Scientist: The target is a STAS domain-containing protein from Micromonosporaceae.

Target sequence: MTTRELRRVALDGELTIMTAAESKERLLTALPGSGGLRVDLAGVEEIDTAGLQVLLLTRREAESMSLPFELTAPAPGVAAVLALAGLTTAEEQ

Starting nanobody, numbered sequentially: QVQLVESGGGLVQAGGSLRLSCAASGYISGRYVLGWFRQAPGKEREGVAAMFVADGFELYADSVKGRFTISRDKGKNTVYLQMDSLKPEDTATYYCAAIPTRGSSSSEAQWGQGTQVTVSS

Folding the sequences together gives this model.
Amino acid sequence: MTTRELRRVALDGELTIMTAAESKERLLTALPGSGGLRVDLAGVEEIDTAGLQVLLLTRREAESMSLPFELTAPAPGVAAVLALAGLTTAEEQ
Amino acid sequence: QVQLVESGGGLVQAGGSLRLSCAASGYISGRYVLGWFRQAPGKEREGVAAMFVADGFELYADSVKGRFTISRDKGKNTVYLQMDSLKPEDTATYYCAAIPTRGSSSSEAQWGQGTQVTVSS
Repeated sequence: MTTRELRRVALDGELTIMTAAESKERLLTALPGSGGLRVDLAGVEEIDTAGLQVLLLTRREAESMSLPFELTAPAPGVAAVLALAGLTTAEEQ
Repeated sequence: QVQLVESGGGLVQAGGSLRLSCAASGYISGRYVLGWFRQAPGKEREGVAAMFVADGFELYADSVKGRFTISRDKGKNTVYLQMDSLKPEDTATYYCAAIPTRGSSSSEAQWGQGTQVTVSS
């Protein structure tokens, strides 16, 4: 039997150089054994280049494992930055 | 608030080059990303290139990597998009944007009016 459910990880506060190592660890360790990763960004109030690179790195890892990678609920400023990087966000109801 | 005015669009043959300019009024702090977006008729607006003001980190869409270059002149408060090796697929209205990196309030991106780029085959 294969479990196919997305594993959800919520980030909050800053996704920046100050939090990048912790965020990277949380996201990368959530991928093995999952059906993919859904990262909830509703609590993220600021993003910098280090934070963006964590998300891009995590997407590359998920792709290498043939797993889906989803981002949900970014604040407008964060969403605009994600769009520039080619990171898509999932609509949430 | 930052006001943005694009210029430099036009008609060019495939393989040609254009340089877009975006003049900003107002102060642009390190809490901004400066970016170029484009929208072709019937398509969604997509990101083309961006620069984080704080550290100069540059992002490019895969479709333009190696052909387009974003740059900035702090003294003139202007951001540029150098577009080389243009293809008909690059035809679109190009928009400049200033995007706050901290957005817990109603901090929204500021957009220019757009400039048309048309690449003939």

Colleague: Every structure and binding change here is a computational prediction, not an observation.

Scientist: In the binder, CDR2's Asp55 hydrogen-bonds to target Thr49, and CDR3's Ser104 grazes target Glu45. Do D55T and S104T together improve predicted recognition?

Colleague: No, it worsens. Both threonines keep those interactions, so the contacts don't explain the loss. The starting design remains the parent sequence.

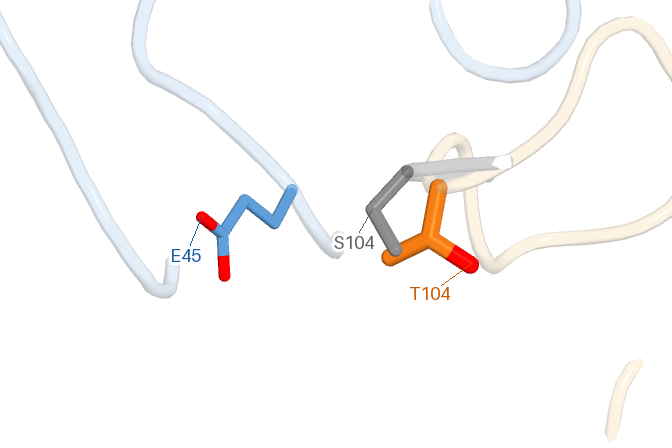
S104T near target Glu45, with the old side chain gray, the new one orange and target residues blue. Here and below, any dashes link polar atoms that lie close in one sampled model; the description keeps to bonds found in a majority of the models.

Scientist: CDR2's Phe52 rests against target Asp48, Thr49 and Leu52. Is the F52N mutant's predicted binding stronger or weaker?

Colleague: Weaker. The asparagine hydrogen-bonds to Asp48 and still meets Thr49, but loses the target's leucine. Binder Asp55 also loses its Thr49 bond and ends up near the like-charged Asp48. One polar bond probably cannot replace the ring's nonpolar surface.

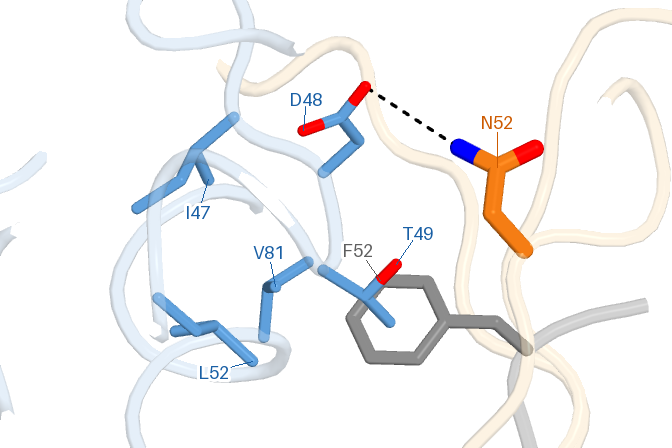
F52N with target Asp48, Thr49 and Leu52.

Scientist: CDR2's Phe57 contacts target Thr49 and Gln53, while CDR3's Ile99 contacts target Ala80 and Leu84. What is your estimate for F57L with I99K?

Colleague: Binding weakens greatly, by this estimate, and no reliable bound arrangement emerges. Placing a charged lysine against a nonpolar helix face could be costly, but I cannot separate the two changes.

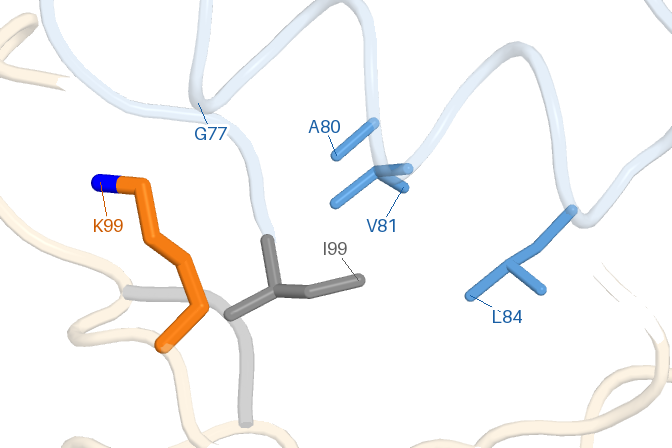
I99K with target Gly77, Ala80, Val81 and Leu84.

Scientist: CDR3's Ala109 has no consistent contact with the target. Does A109I improve predicted recognition?

Colleague: Yes, it improves. The isoleucine lightly touches target Pro76 and Ala80, and binder Asp55 now nestles against target Thr49. The longer side chain plausibly reaches a nonpolar patch that alanine misses. This mutant becomes the parent sequence.

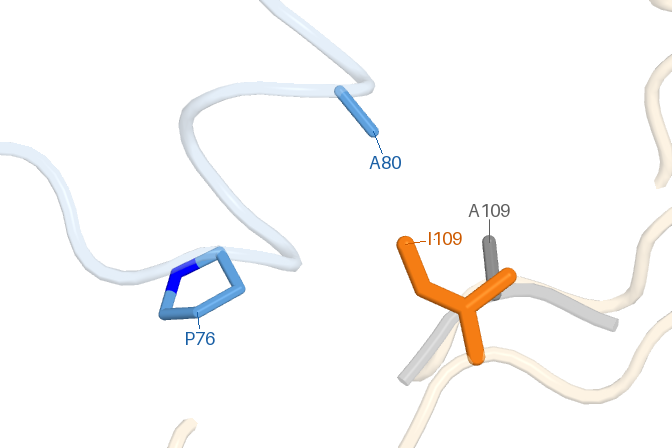
A109I with target Pro76 and Ala80.

Scientist: CDR1's Val33 now skims target Val81, and binder Ile99 lies against target Gly77 and Ala80. With V33F and I99Y, is modelled binding stronger or weaker?

Colleague: Weaker. Both rings reach Val81, and CDR3 gains polar interactions with target Glu45 and Glu46. However, binder Phe37 and Ala50 lose target Leu84, and binder Phe52 loses target Leu52. The added bulk may hold the neighboring nonpolar surfaces apart.

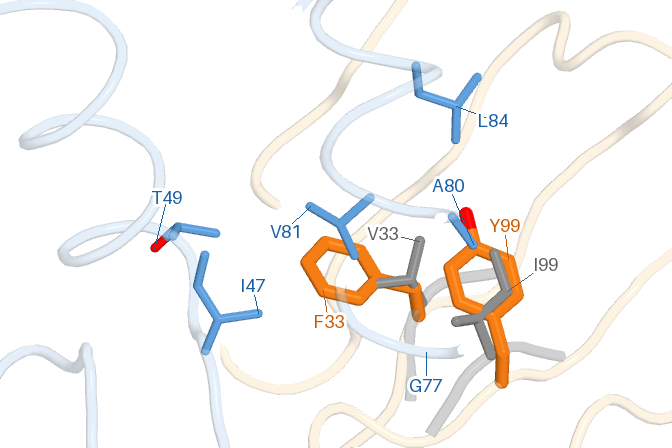
I99Y and V33F with target Gly77, Ala80, Val81 and Leu84.

Scientist: CDR2's Leu59 sits against target Leu52, Leu84 and Ala85, and CDR3's Arg102 against target Glu46. Would you estimate that L59D with R102G strengthens, weakens or preserves binding?

Colleague: It weakens it sharply, by this estimate, with no trustworthy placement of the binder. Aspartate brings charge to a greasy patch, while glycine removes a positive side chain beside a glutamate. Either could contribute.

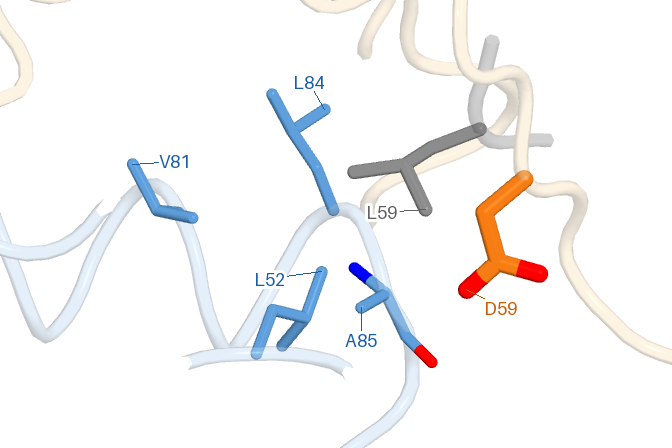
L59D with target Leu52, Val81, Leu84 and Ala85.

Scientist: In the parent sequence, Phe57 leans on target Thr49. Is F57N expected to improve recognition?

Colleague: No, it is expected to worsen it. Asparagine still meets Thr49 and binder Ile109 settles against target Pro76, but binder Asp55 loses its snug fit with Thr49, and binder Leu59 loses target Leu84. The ring may help seat the surrounding CDR2 residues.

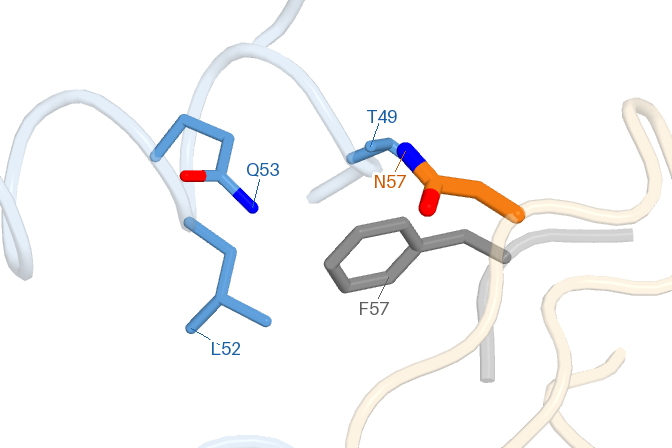
F57N with target Thr49, Leu52 and Gln53.

Scientist: Binder Leu59 covers target Leu52, Leu84 and Ala85, and CDR3's Thr101 makes a backbone-to-backbone hydrogen bond with target Ile47. Stronger or weaker predicted binding for L59K with T101N?

Colleague: Much weaker. Asn101 keeps that bond and adds another to Ile47's backbone. Lys59 contacts target Leu56 and Ala85 but gives up Leu52 and Leu84. I suspect the charge suits this nonpolar patch poorly, though the pair doesn't isolate it.

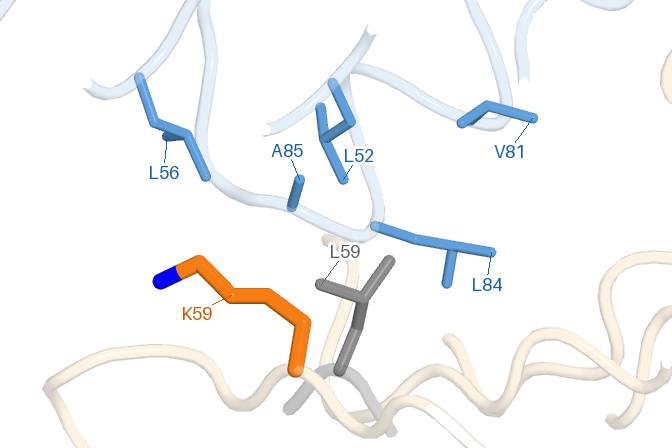
L59K with target Leu52, Leu56, Leu84 and Ala85.

Scientist: Binder Phe57 contacts target Thr49, and CDR3's Pro100 brushes target Gly77. What is your estimate for F57T with P100A?

Colleague: Binding weakens, by this estimate. Thr57 keeps the Thr49 contact, while Ala100 has no steady partner. As with F57N, binder Asp55 fits less closely against Thr49. That again suggests a role for the ring, although losing proline may also loosen CDR3.

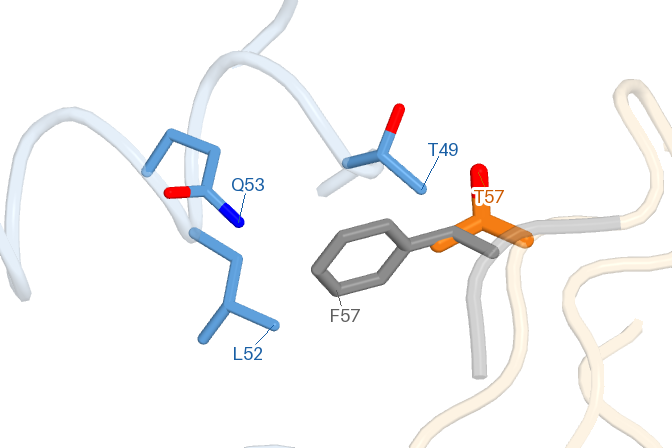
F57T with target Thr49, Leu52 and Gln53.

Scientist: In CDR3, Ser104 only grazes target Glu45, and Ser107 has no stable target contact. Do S104G and S107A improve predicted recognition?

Colleague: Yes, it improves. Gly104 forms a backbone-to-backbone hydrogen bond with Glu45, and binder Val33 closes onto target Val81. Ala107 still has no stable contact. Glycine's flexibility may let the loop align with the target's backbone, but the credit belongs to the pair. Both changes enter the parent sequence.

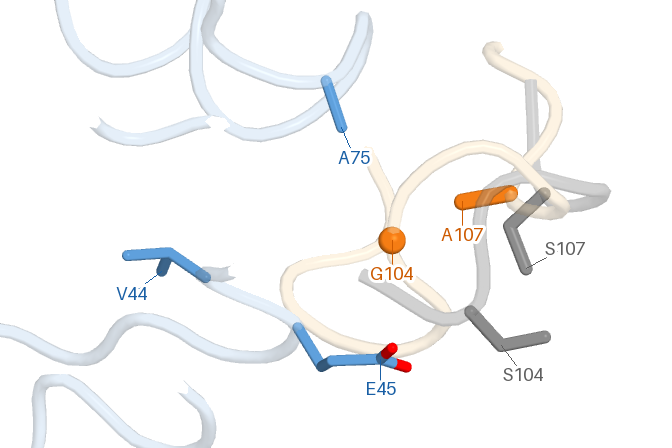
S104G and S107A with target Val44, Glu45 and Ala75, the old binder laid onto the new pose.

Scientist: Next door, binder Gly103 also bonds backbone to backbone with target Glu45. Is G103V's computed binding stronger or weaker?

Colleague: Neither; about equal. Valine keeps the bond and adds contact with target Glu45 and Ala75, but binder Gly104 loses its backbone pairing. Gain and loss may cancel. The parent sequence keeps glycine.

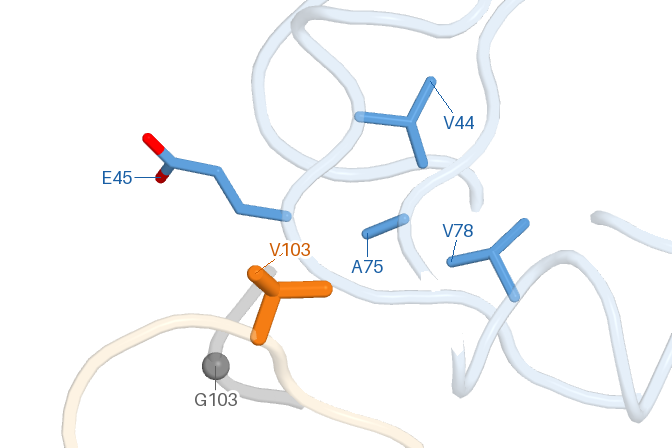
G103V with target Val44, Glu45 and Ala75.

Scientist: Binder Ile109 now rests on target Pro76 and Gly77. Do you estimate that I109K strengthens, weakens or preserves binding?

Colleague: It weakens it greatly, by this estimate. Lysine leaves those residues and only skims target Ala80, and binder Gly104 loses its backbone pairing with target Glu45. With isoleucine also beating alanine, the site seems to favor a sizable nonpolar group, perhaps to steady CDR3.

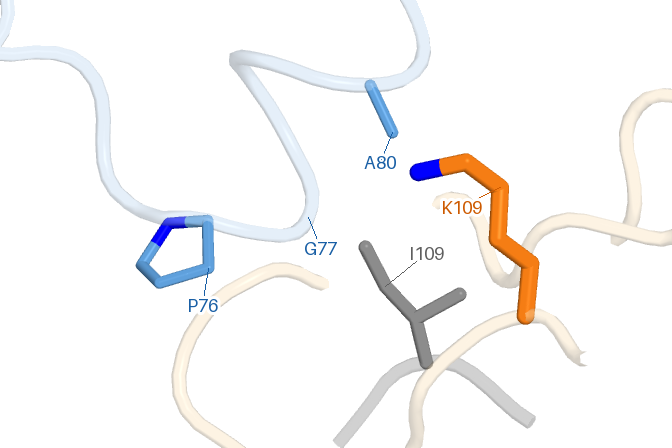
I109K with target Pro76, Gly77 and Ala80.

Scientist: Binder Leu59 contacts target Leu52, Leu84 and Ala85, while CDR3's Ser105 lightly touches target Ala75 and Pro76. Do L59F and S105G improve predicted recognition?

Colleague: No, it is essentially unaffected. Both new residues keep the same partners. The patch apparently accepts an aromatic ring in place of leucine, at least in this pairing. Neither change is carried forward.

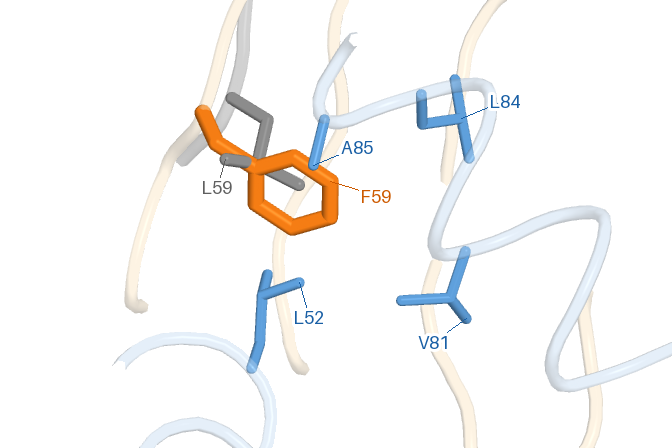
L59F with target Leu52, Val81, Leu84 and Ala85.

Scientist: And L59G, removing the binder side chain that meets those three target residues: stronger or weaker in the prediction?

Colleague: Much weaker. Glycine makes no lasting contact. Binder Phe37 and Phe52 pick up target Ala80 and Val81, respectively, without making up the loss. Leucine's nonpolar bulk probably matters because it bridges two target helices.

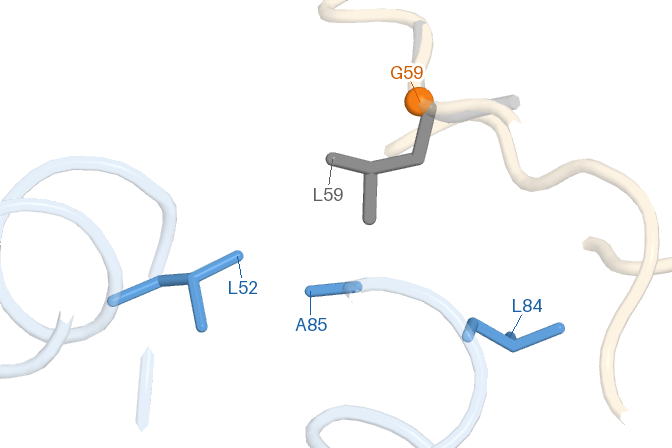
L59G with target Leu52, Leu84 and Ala85.

Scientist: CDR1's Arg31 forms a salt bridge with target Glu46, and binder Phe57 contacts target Thr49. What is your estimate for R31H with F57Y?

Colleague: Binding strengthens, by this estimate. His31 only brushes Glu46, so the salt bridge is gone. Tyr57 keeps the Thr49 contact and adds a hydrogen bond to target Gln53. Retaining the ring while adding a hydroxyl is a plausible explanation, though neither change appears alone. Both join the parent sequence.

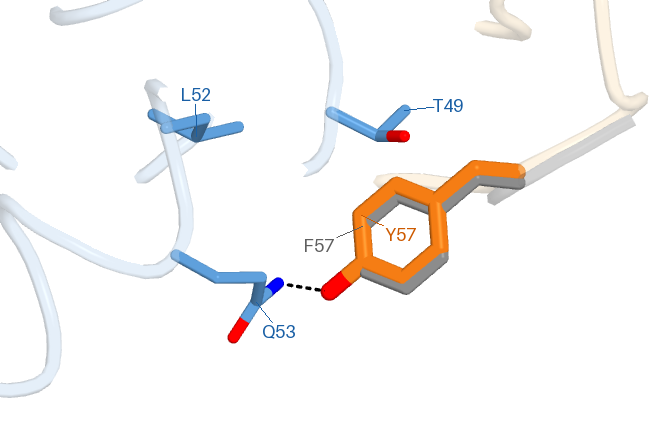
F57Y with target Thr49, Leu52 and Gln53.

Scientist: Binder Leu59 still spans target Leu52, Leu84 and Ala85. Does L59D on its own improve predicted recognition?

Colleague: No, it worsens greatly. Aspartate loses Leu52 and scarcely reaches Leu84 and Ala85. In this parent sequence the single change suffices for a large loss, probably because a short, charged side chain covers the nonpolar patch poorly and is costly to remove from water.

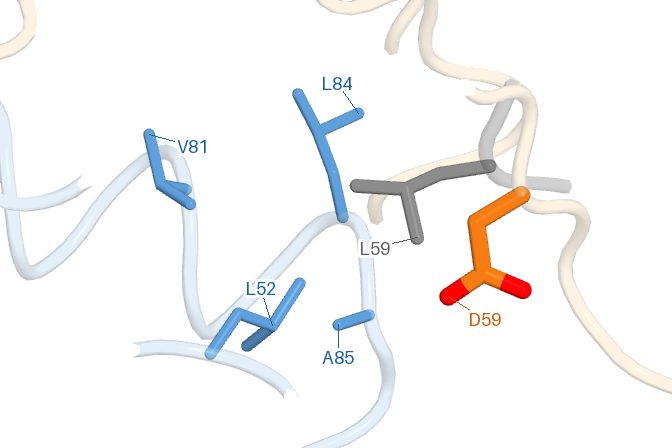
L59D with target Leu52, Val81, Leu84 and Ala85.

Scientist: Binder Phe52 contacts target Asp48, Thr49, Leu52 and Val81, and binder Ile99 contacts target Gly77 and Ala80. With F52L and I99V, is predicted binding stronger or weaker?

Colleague: Much weaker. The leucine keeps three partners but loses Val81, while the valine keeps its partners and gains Val81. The contacts hardly explain so large a drop. Two smaller side chains may fill the interface less well, but I cannot single out either.

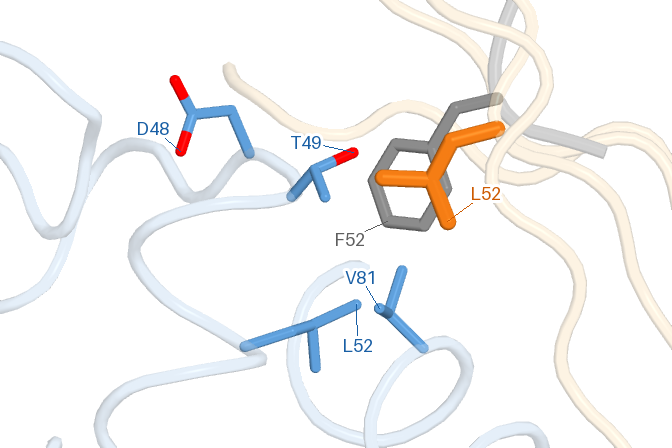
F52L with target Asp48, Thr49, Leu52 and Val81.

Scientist: Which design comes out best overall?

Colleague: The one carrying R31H, F57Y, S104G, S107A and A109I. It is predicted to bind far better than the starting nanobody, with a confidently modelled interface.

Its sequence: QVQLVESGGGLVQAGGSLRLSCAASGYISGHYVLGWFRQAPGKEREGVAAMFVADGYELYADSVKGRFTISRDKGKNTVYLQMDSLKPEDTATYYCAAIPTRGGSSAEIQWGQGTQVTVSS

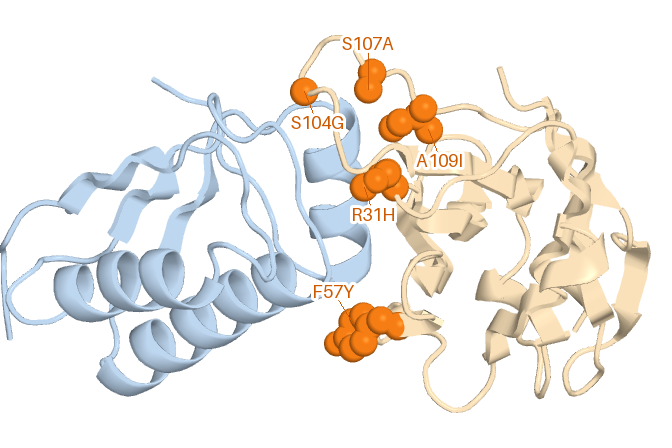
The final complex, with the target pale blue, the binder pale orange and side chains that differ from the start as orange spheres.

Scientist: So what does this target want from a binder?

Colleague: The predictions favor nonpolar cover over its helices. Binder position 59 wants a substantial hydrophobic side chain, leucine or possibly phenylalanine, against target Leu52, Leu84 and Ala85. Phenylalanine suits binder position 52, and isoleucine suits 109, near target Pro76. Binder Val33, Phe37, Ala50 and Ile99 complete that surface. At binder position 57 they favor a ring, with tyrosine able to bond to target Gln53 while binder Asp55 bonds to target Thr49.

Along the target's loop from Glu45 to Ile47, they favor backbone hydrogen bonds from binder positions 101, 103 and 104, with glycine at 104 in the best design. The salt bridge from binder position 31 appears dispensable.

They disfavor charge or glycine at binder position 59, lysine at 109, small polar residues at 52 and 57, enlarging 33 and 99 together, and shrinking 52 and 99 together. Extra hydrogen bonds don't appear to repay lost nonpolar contact.